Engineer: The target is tRNA threonylcarbamoyladenosine biosynthesis protein TsaE, from an unclassified Lysobacter: MDKFLPNPEATDAFAESLARTQQSPALIWLKGDLGAGKSAFSRAYLRTLGVTGAIKSPTYTLVELYALPDGRQAAHLDLYRLAGPDDVEFLGLPDRASLHIALIEWPEQGAIALGAPDLQIELSMQGEGRDARLTAMNPAAQAWLLRAESALAAL

The starting nanobody, numbered sequentially along its chain, is: QVQLQESGGGLVQAGGSLRLSCTASGRTSGIIRMGWFRQAPGKDREFVAAIDWDGGRTDNAGSVKGRFTISRDNAKNTVYLQMNSLKPEDTAVYYCAALRNLPGPPRGIRRYWGQGTQVTVSS

A model of the two together, with the target as the first chain:
Amino acid sequence: MDKFLPNPEATDAFAESLARTQQSPALIWLKGDLGAGKSAFSRAYLRTLGVTGAIKSPTYTLVELYALPDGRQAAHLDLYRLAGPDDVEFLGLPDRASLHIALIEWPEQGAIALGAPDLQIELSMQGEGRDARLTAMNPAAQAWLLRAESALAAL
Amino acid sequence: QVQLQESGGGLVQAGGSLRLSCTASGRTSGIIRMGWFRQAPGKDREFVAAIDWDGGRTDNAGSVKGRFTISRDNAKNTVYLQMNSLKPEDTAVYYCAALRNLPGPPRGIRRYWGQGTQVTVSS
């Protein structure tokens, strides 16, 4: 699925549609160059899930955890500074049994060590906006993309 | 450089317990996470447990969940692995590991390994 996001509000709306239509625990790989909107997408996703307070960049901490209203957790990871999959394995996914979502930036650094993704989202600059390429990695993720697209179109 | 020194390995009967320790020395500022891997003969090295150096997050491999507990003492630059209800399958060399933020530009992450300590669980 390819989408054009003309402005930051469109990125937020897209993240919101995915977060509202998520039905099962998931891993999202967020690909794109520095400044492509990965962190903005992640923040909007977390806010939609009910995260209130500070949303800290995981650039230096590598992992940030957020408590969700339903008692589950969300994780936001930034793997940019890791050397490869062995370091990513050591980092791990915190509290896998209670995770609702993991948002993984820079998955190219070896995020496969954390498990296969459900969705891959590649953001790239296109003029003043962003191109988003979304790849469902399994049938449930494909159905999720369709629900999210329908929800976004109803707005 | 960071040096990691393990201790506490040995021979124990199945169902028994051991406590491993790992002390970091040298350039320890910037350590963000420490933990344990293990390697049985003829097997790949596998993750066992890890703890964030700041904050309280711990992680355990599924195979040791509920039996092994990782903890830390930052004042001593030391992490501990309490291993309970040991099984013959836990027999391996246990390696301490650390992730460290490197100072200065370009900033990066480096992983360090200890020499390993043998744990043998007899049936």

Analyst: Every structure and binding outcome here is a computer prediction, not a measurement.

Engineer: Does the binder mutation R111→Y do anything to binding at all?

Analyst: Yes, it greatly weakens predicted binding. In CDR3, R111 forms a salt bridge with target D87 and a hydrogen bond to D86's backbone. Tyrosine leaves no reliable binding pose, perhaps because its bulky ring suits this acidic spot poorly.

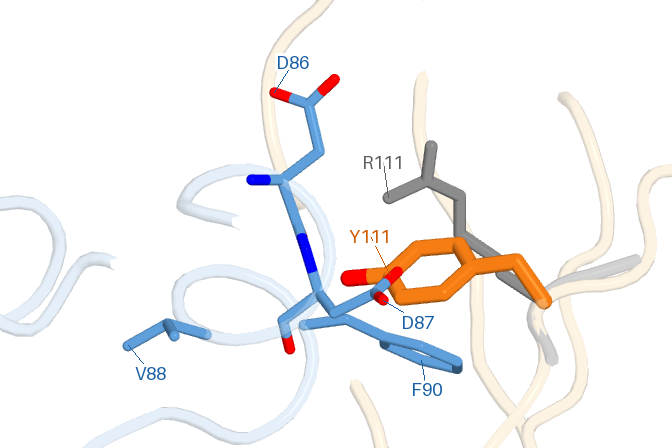
R111→Y laid onto the earlier pose, with the old side chain gray, the new one orange, and target D86, D87 and F90 blue. Here and below, any dashes link polar atoms that lie close in one sampled model; the text counts only contacts that most of the models share.

Engineer: Could D54→N cost the binder some of its grip?

Analyst: No, the predicted grip stays about the same. Neither side chain at this CDR2 position steadily touches the target, so D54 stays.

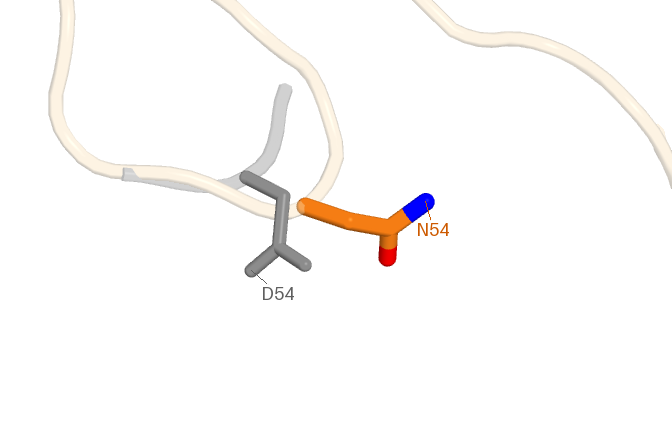
D54→N, with no target residue near enough to draw.

Engineer: Hypothetically, would R33→L make binding worse or better?

Analyst: Far worse, by prediction. In CDR1, R33 lies against target L91 and hydrogen-bonds to the backbone of F90 and L91. Leucine's side chain cannot make those bonds, which may explain why the pose becomes uncertain.

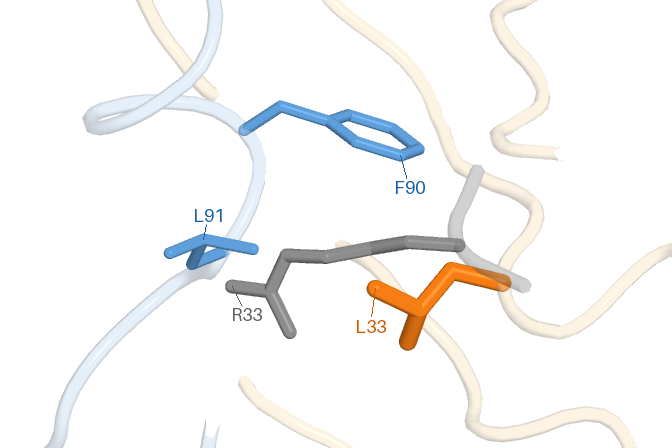
R33→L beside target F90 and L91.

Engineer: Does I109→Q affect binding?

Analyst: Yes, predicted binding falls sharply. In CDR3, I109 touches target L62, R81 and L82, and pairs backbone to backbone with R81. Glutamine gives no dependable pose and may be too long to fit there.

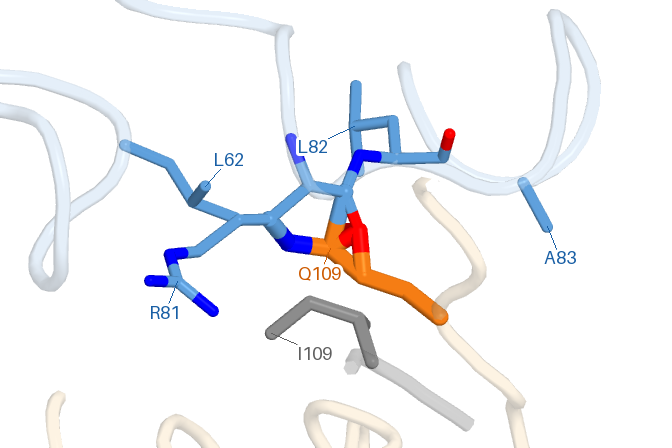
I109→Q among target L62, R81, L82 and A83.

Engineer: Could R33→V loosen the grip?

Analyst: Yes, the modelled grip loosens greatly, with no trustworthy pose. Like leucine, valine lacks hydrogen-bonding groups, suggesting that hydrophobic contact cannot replace arginine's polar reach.

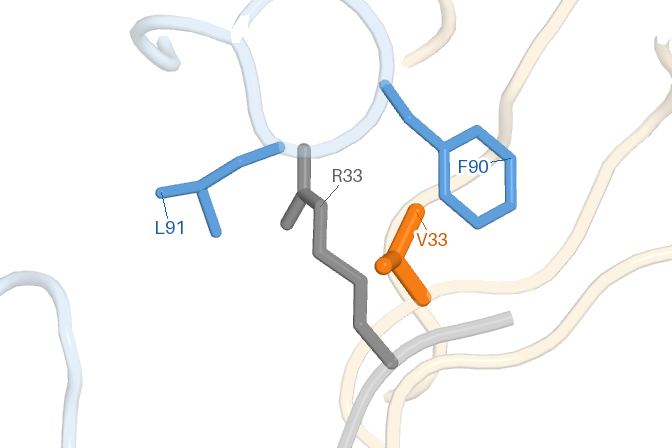
R33→V beside target F90 and L91.

Engineer: Would G108→K make binding worse or better?

Analyst: Better, by prediction, so it enters the working design. In CDR3, glycine offers only a backbone hydrogen bond to target R81. Lysine lies along R81 and hydrogen-bonds to target Q109 and Y80's backbone. That apparently outweighs losing the binder's I32 contact with target L62 and its N101 bond to R81.

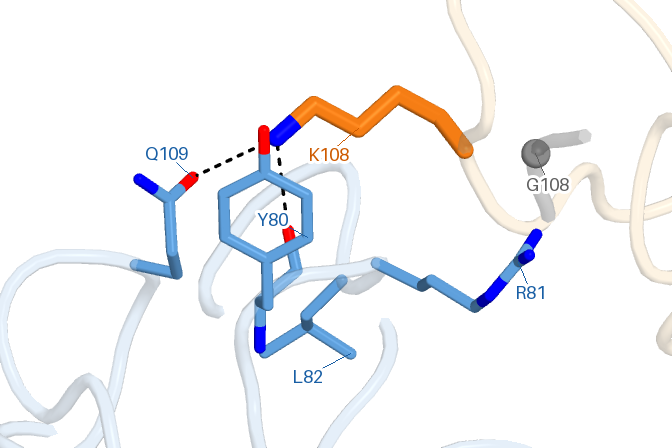
G108→K near target Y80, R81 and Q109.

Engineer: Does N101→L + R107→P change anything?

Analyst: Yes, this candidate's predicted binding is far weaker. In CDR3, leucine keeps N101's contact with target Y60 but drops the bond to its backbone. Both new residues rest against target R81, while binder K108 loses its hold on Y80 and R81. That disruption may matter, but neither mutation can be singled out.

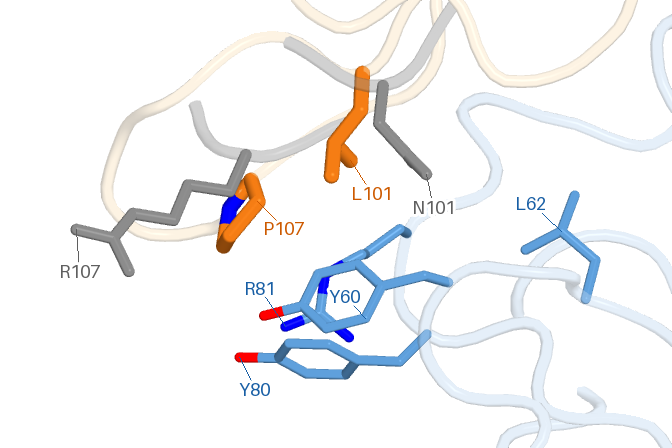
N101→L + R107→P near target Y60, Y80 and R81.

Engineer: Could K108→A cost some grip?

Analyst: Yes, the predicted grip loosens. Alanine returns to glycine's backbone bond with target R81, and the binder's earlier I32 and N101 contacts reappear. Lysine's reach to target Y80 and Q109 seems worth more, so K108 stays.

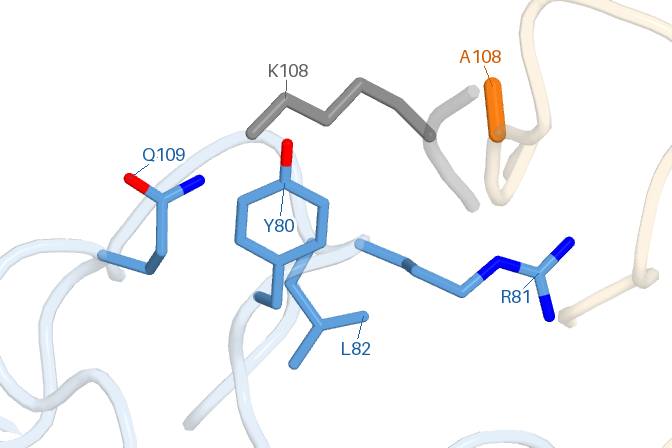
K108→A near target Y80, R81 and Q109.

Engineer: Would N101→I + I109→T bind worse or better?

Analyst: Better, as modelled, and both join the working design. I101 rests against target Y60 and R81, giving up the bond to Y60's backbone. T109 loses target L62 but keeps the R81 backbone pairing and L82 contact, adding hydrogen bonds to D87 and A83's backbone. Its small polar side chain plausibly suits that edge, though this candidate cannot separate the two mutations.

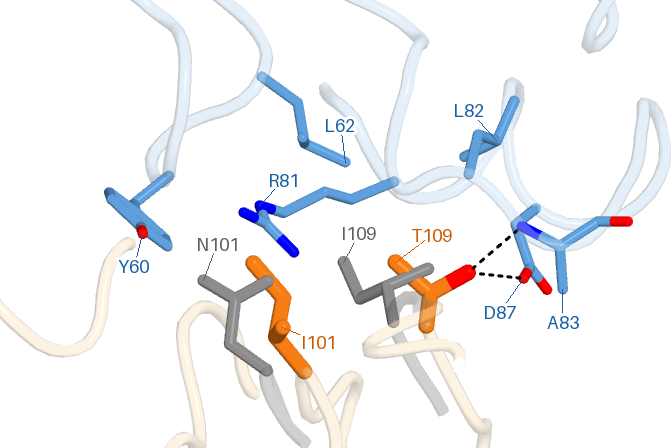
N101→I + I109→T near target Y60, R81, A83 and D87.

Engineer: Does R33→G + L99→Q do anything to binding?

Analyst: Yes, it severely weakens predicted binding, and no convincing pose remains. Glycine removes the side chain that bonds to target F90's backbone, while glutamine puts a polar group where CDR3's L99 meets target D87 and F90. Either could be responsible.

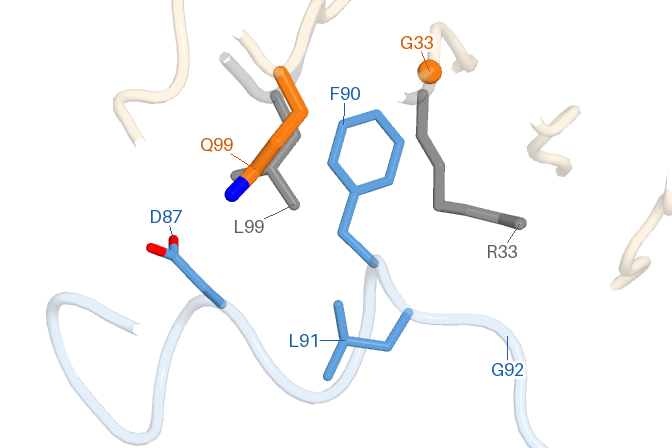
R33→G + L99→Q laid onto the earlier pose, near target D87, F90 and L91.

Engineer: Could G35→V cost the binder some grip?

Analyst: No, the predicted grip tightens, and V35 joins the working design. In CDR1, glycine only grazes target F90, whereas valine presses against it, probably filling a hydrophobic gap. Binder W113 also gains contact with F90, while binder A50 and F47 lose it, F47 now meeting target G92. A salt bridge from binder K65 to target D95 disappears.

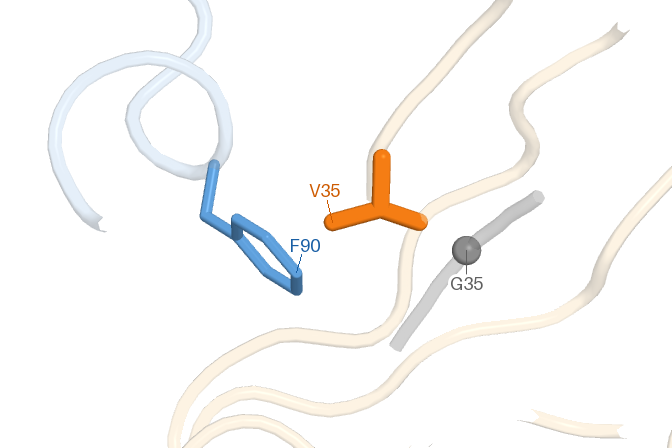
G35→V beside target F90.

Engineer: Hypothetically, would P106→W be worse or better?

Analyst: Worse, by prediction. This CDR3 proline has no steady target contact, and tryptophan merely brushes target R81, so the contacts don't explain the loss.

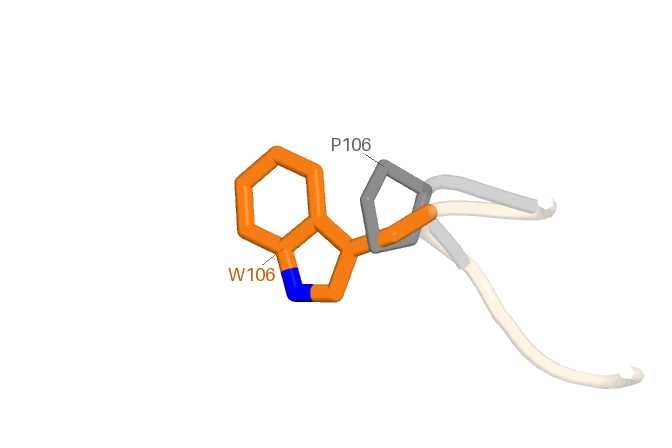
P106→W, with no target residue near enough to draw.

Engineer: Does L99→K affect binding?

Analyst: Yes, predicted binding drops steeply, with no reliable pose. L99 sits against target D87 and F90. Although D87 is acidic, burying a charge beside F90's ring is probably costly.

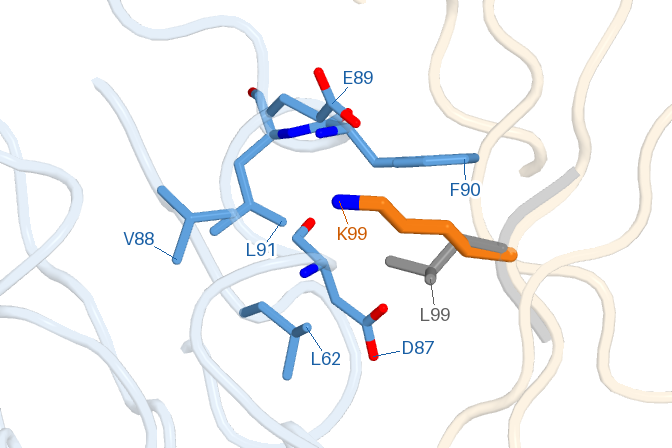
L99→K laid onto the earlier pose, near target D87, E89 and F90.

Engineer: Could A97→L + K108→I loosen the grip?

Analyst: Yes, the computed grip loosens greatly. In CDR3, L97 still touches target F90, but binder V35 no longer does, which suggests crowding. I108 keeps contact with target R81 and A83 but loses the bond to Y80's backbone. Each mutation's share is unclear.

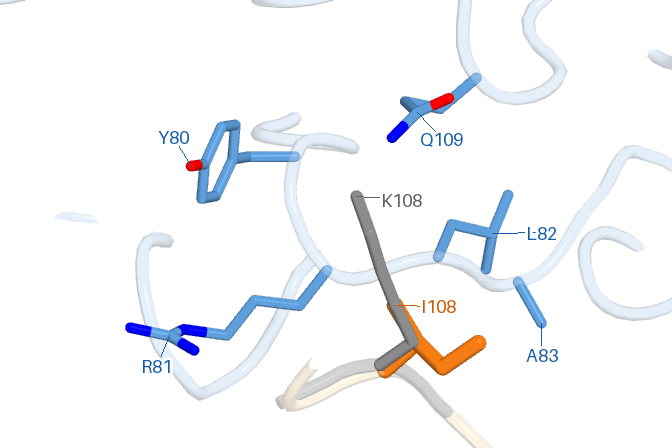
K108→I near target Y80, R81 and A83.

Engineer: Would R111→N make binding worse or better?

Analyst: Neither, as predicted, so R111 stays. Asparagine keeps contact with target F90 and replaces the D87 salt bridge with a hydrogen bond. In this design, a polar partner for D87 seems sufficient without a charge.

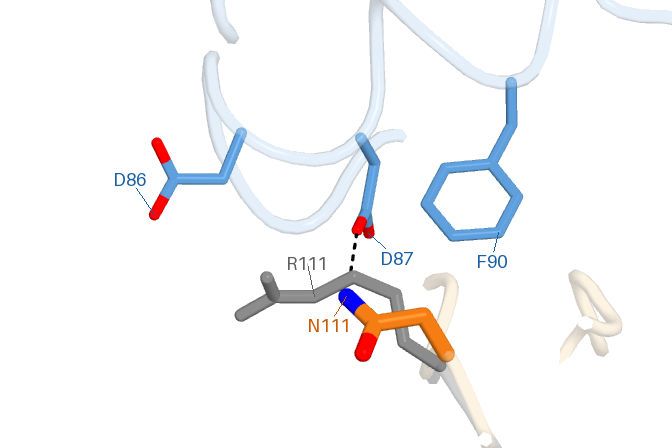
R111→N beside target D86, D87 and F90.

Engineer: Does I101→R + T109→I change binding?

Analyst: Yes, it is predicted to weaken greatly. R101 bonds to target Y60's backbone but loses contact with R81, possibly through charge repulsion. I109 gives up the bonds to target A83 and D87, and CDR2's R57 lets go of target V63 and L91.

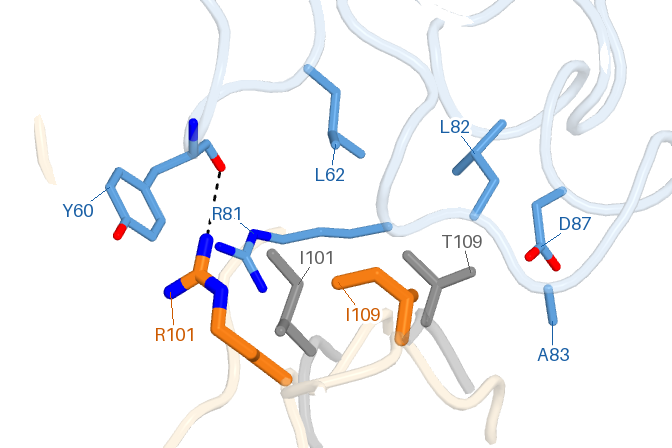
I101→R + T109→I near target Y60, R81, A83 and D87.

Engineer: Could T109→I alone cost some grip?

Analyst: Yes, the predicted grip loosens. Isoleucine touches target R81, L82 and D87 but cannot supply threonine's hydrogen bonds to A83 and D87. This supports a role for the hydroxyl, and the previous candidate's larger loss suggests that R101 adds its own penalty.

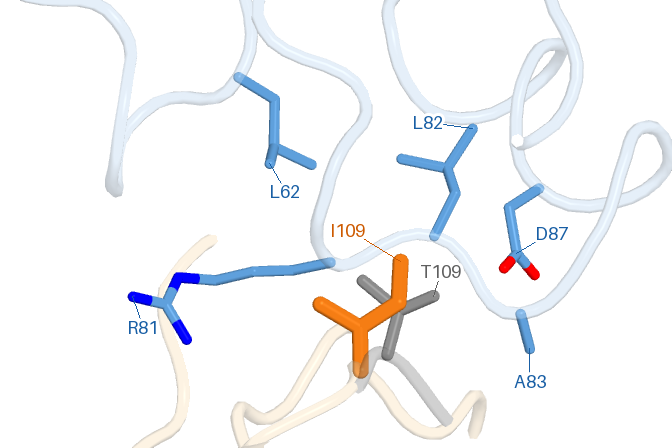
T109→I near target R81, L82, A83 and D87.

Engineer: Would D59→N + K108→R bind worse or better?

Analyst: Neither, as modelled, so the working design stands. In CDR2, N59 keeps contact with target G92, adds P94, and bonds to the backbone of G92 and L93. R108 reproduces lysine's contacts, while binder R33 trades its bond to target F90's backbone for one to T61's. Extra contacts need not improve predicted binding.

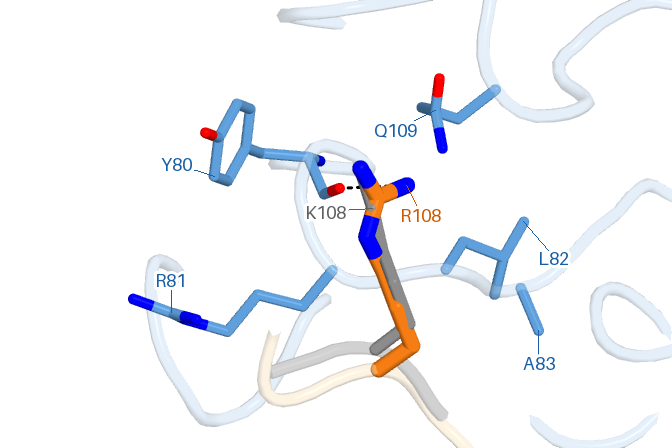
K108→R near target Y80, R81 and A83.

Engineer: Which design is best overall?

Analyst: The one carrying G35→V + N101→I + G108→K + I109→T, predicted to bind far better than the start, with a confidently modelled interface: QVQLQESGGGLVQAGGSLRLSCTASGRTSGIIRMVWFRQAPGKDREFVAAIDWDGGRTDNAGSVKGRFTISRDNAKNTVYLQMNSLKPEDTAVYYCAALRILPGPPRKTRRYWGQGTQVTVSS

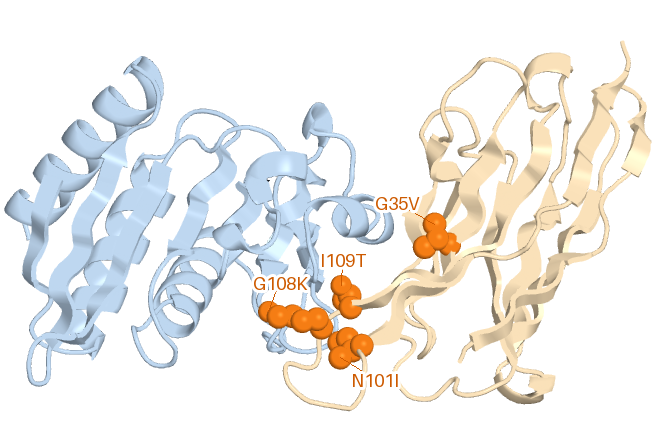
The whole final complex, with the target pale blue, the binder pale orange, and side chains that differ from the start as orange spheres.

Engineer: What does this target want from a binder?

Analyst: The predictions favor a snug hydrophobic pocket around target F90, built from binder V35, F37, A97, L99 and W113. Beside it, binder R33 and R57 bond to the target backbone from F90 to G92, and framework R45 pairs with target E89.

Along target Y80 to A83, they favor a long, positively charged hydrogen-bond donor at binder position 108, and threonine at 109 to reach target A83 and D87. Isoleucine at binder 101 fits against target Y60 and R81, while arginine or asparagine at binder 111 serves target D87.

They disfavor hydrophobic replacements for binder R33, lysine at 99, arginine at 101, tryptophan at 106, a tiny residue at 108, glutamine or isoleucine at 109, and tyrosine at 111. Extra bulk at 97 and proline at 107 are also suspect, though each appears only alongside another mutation.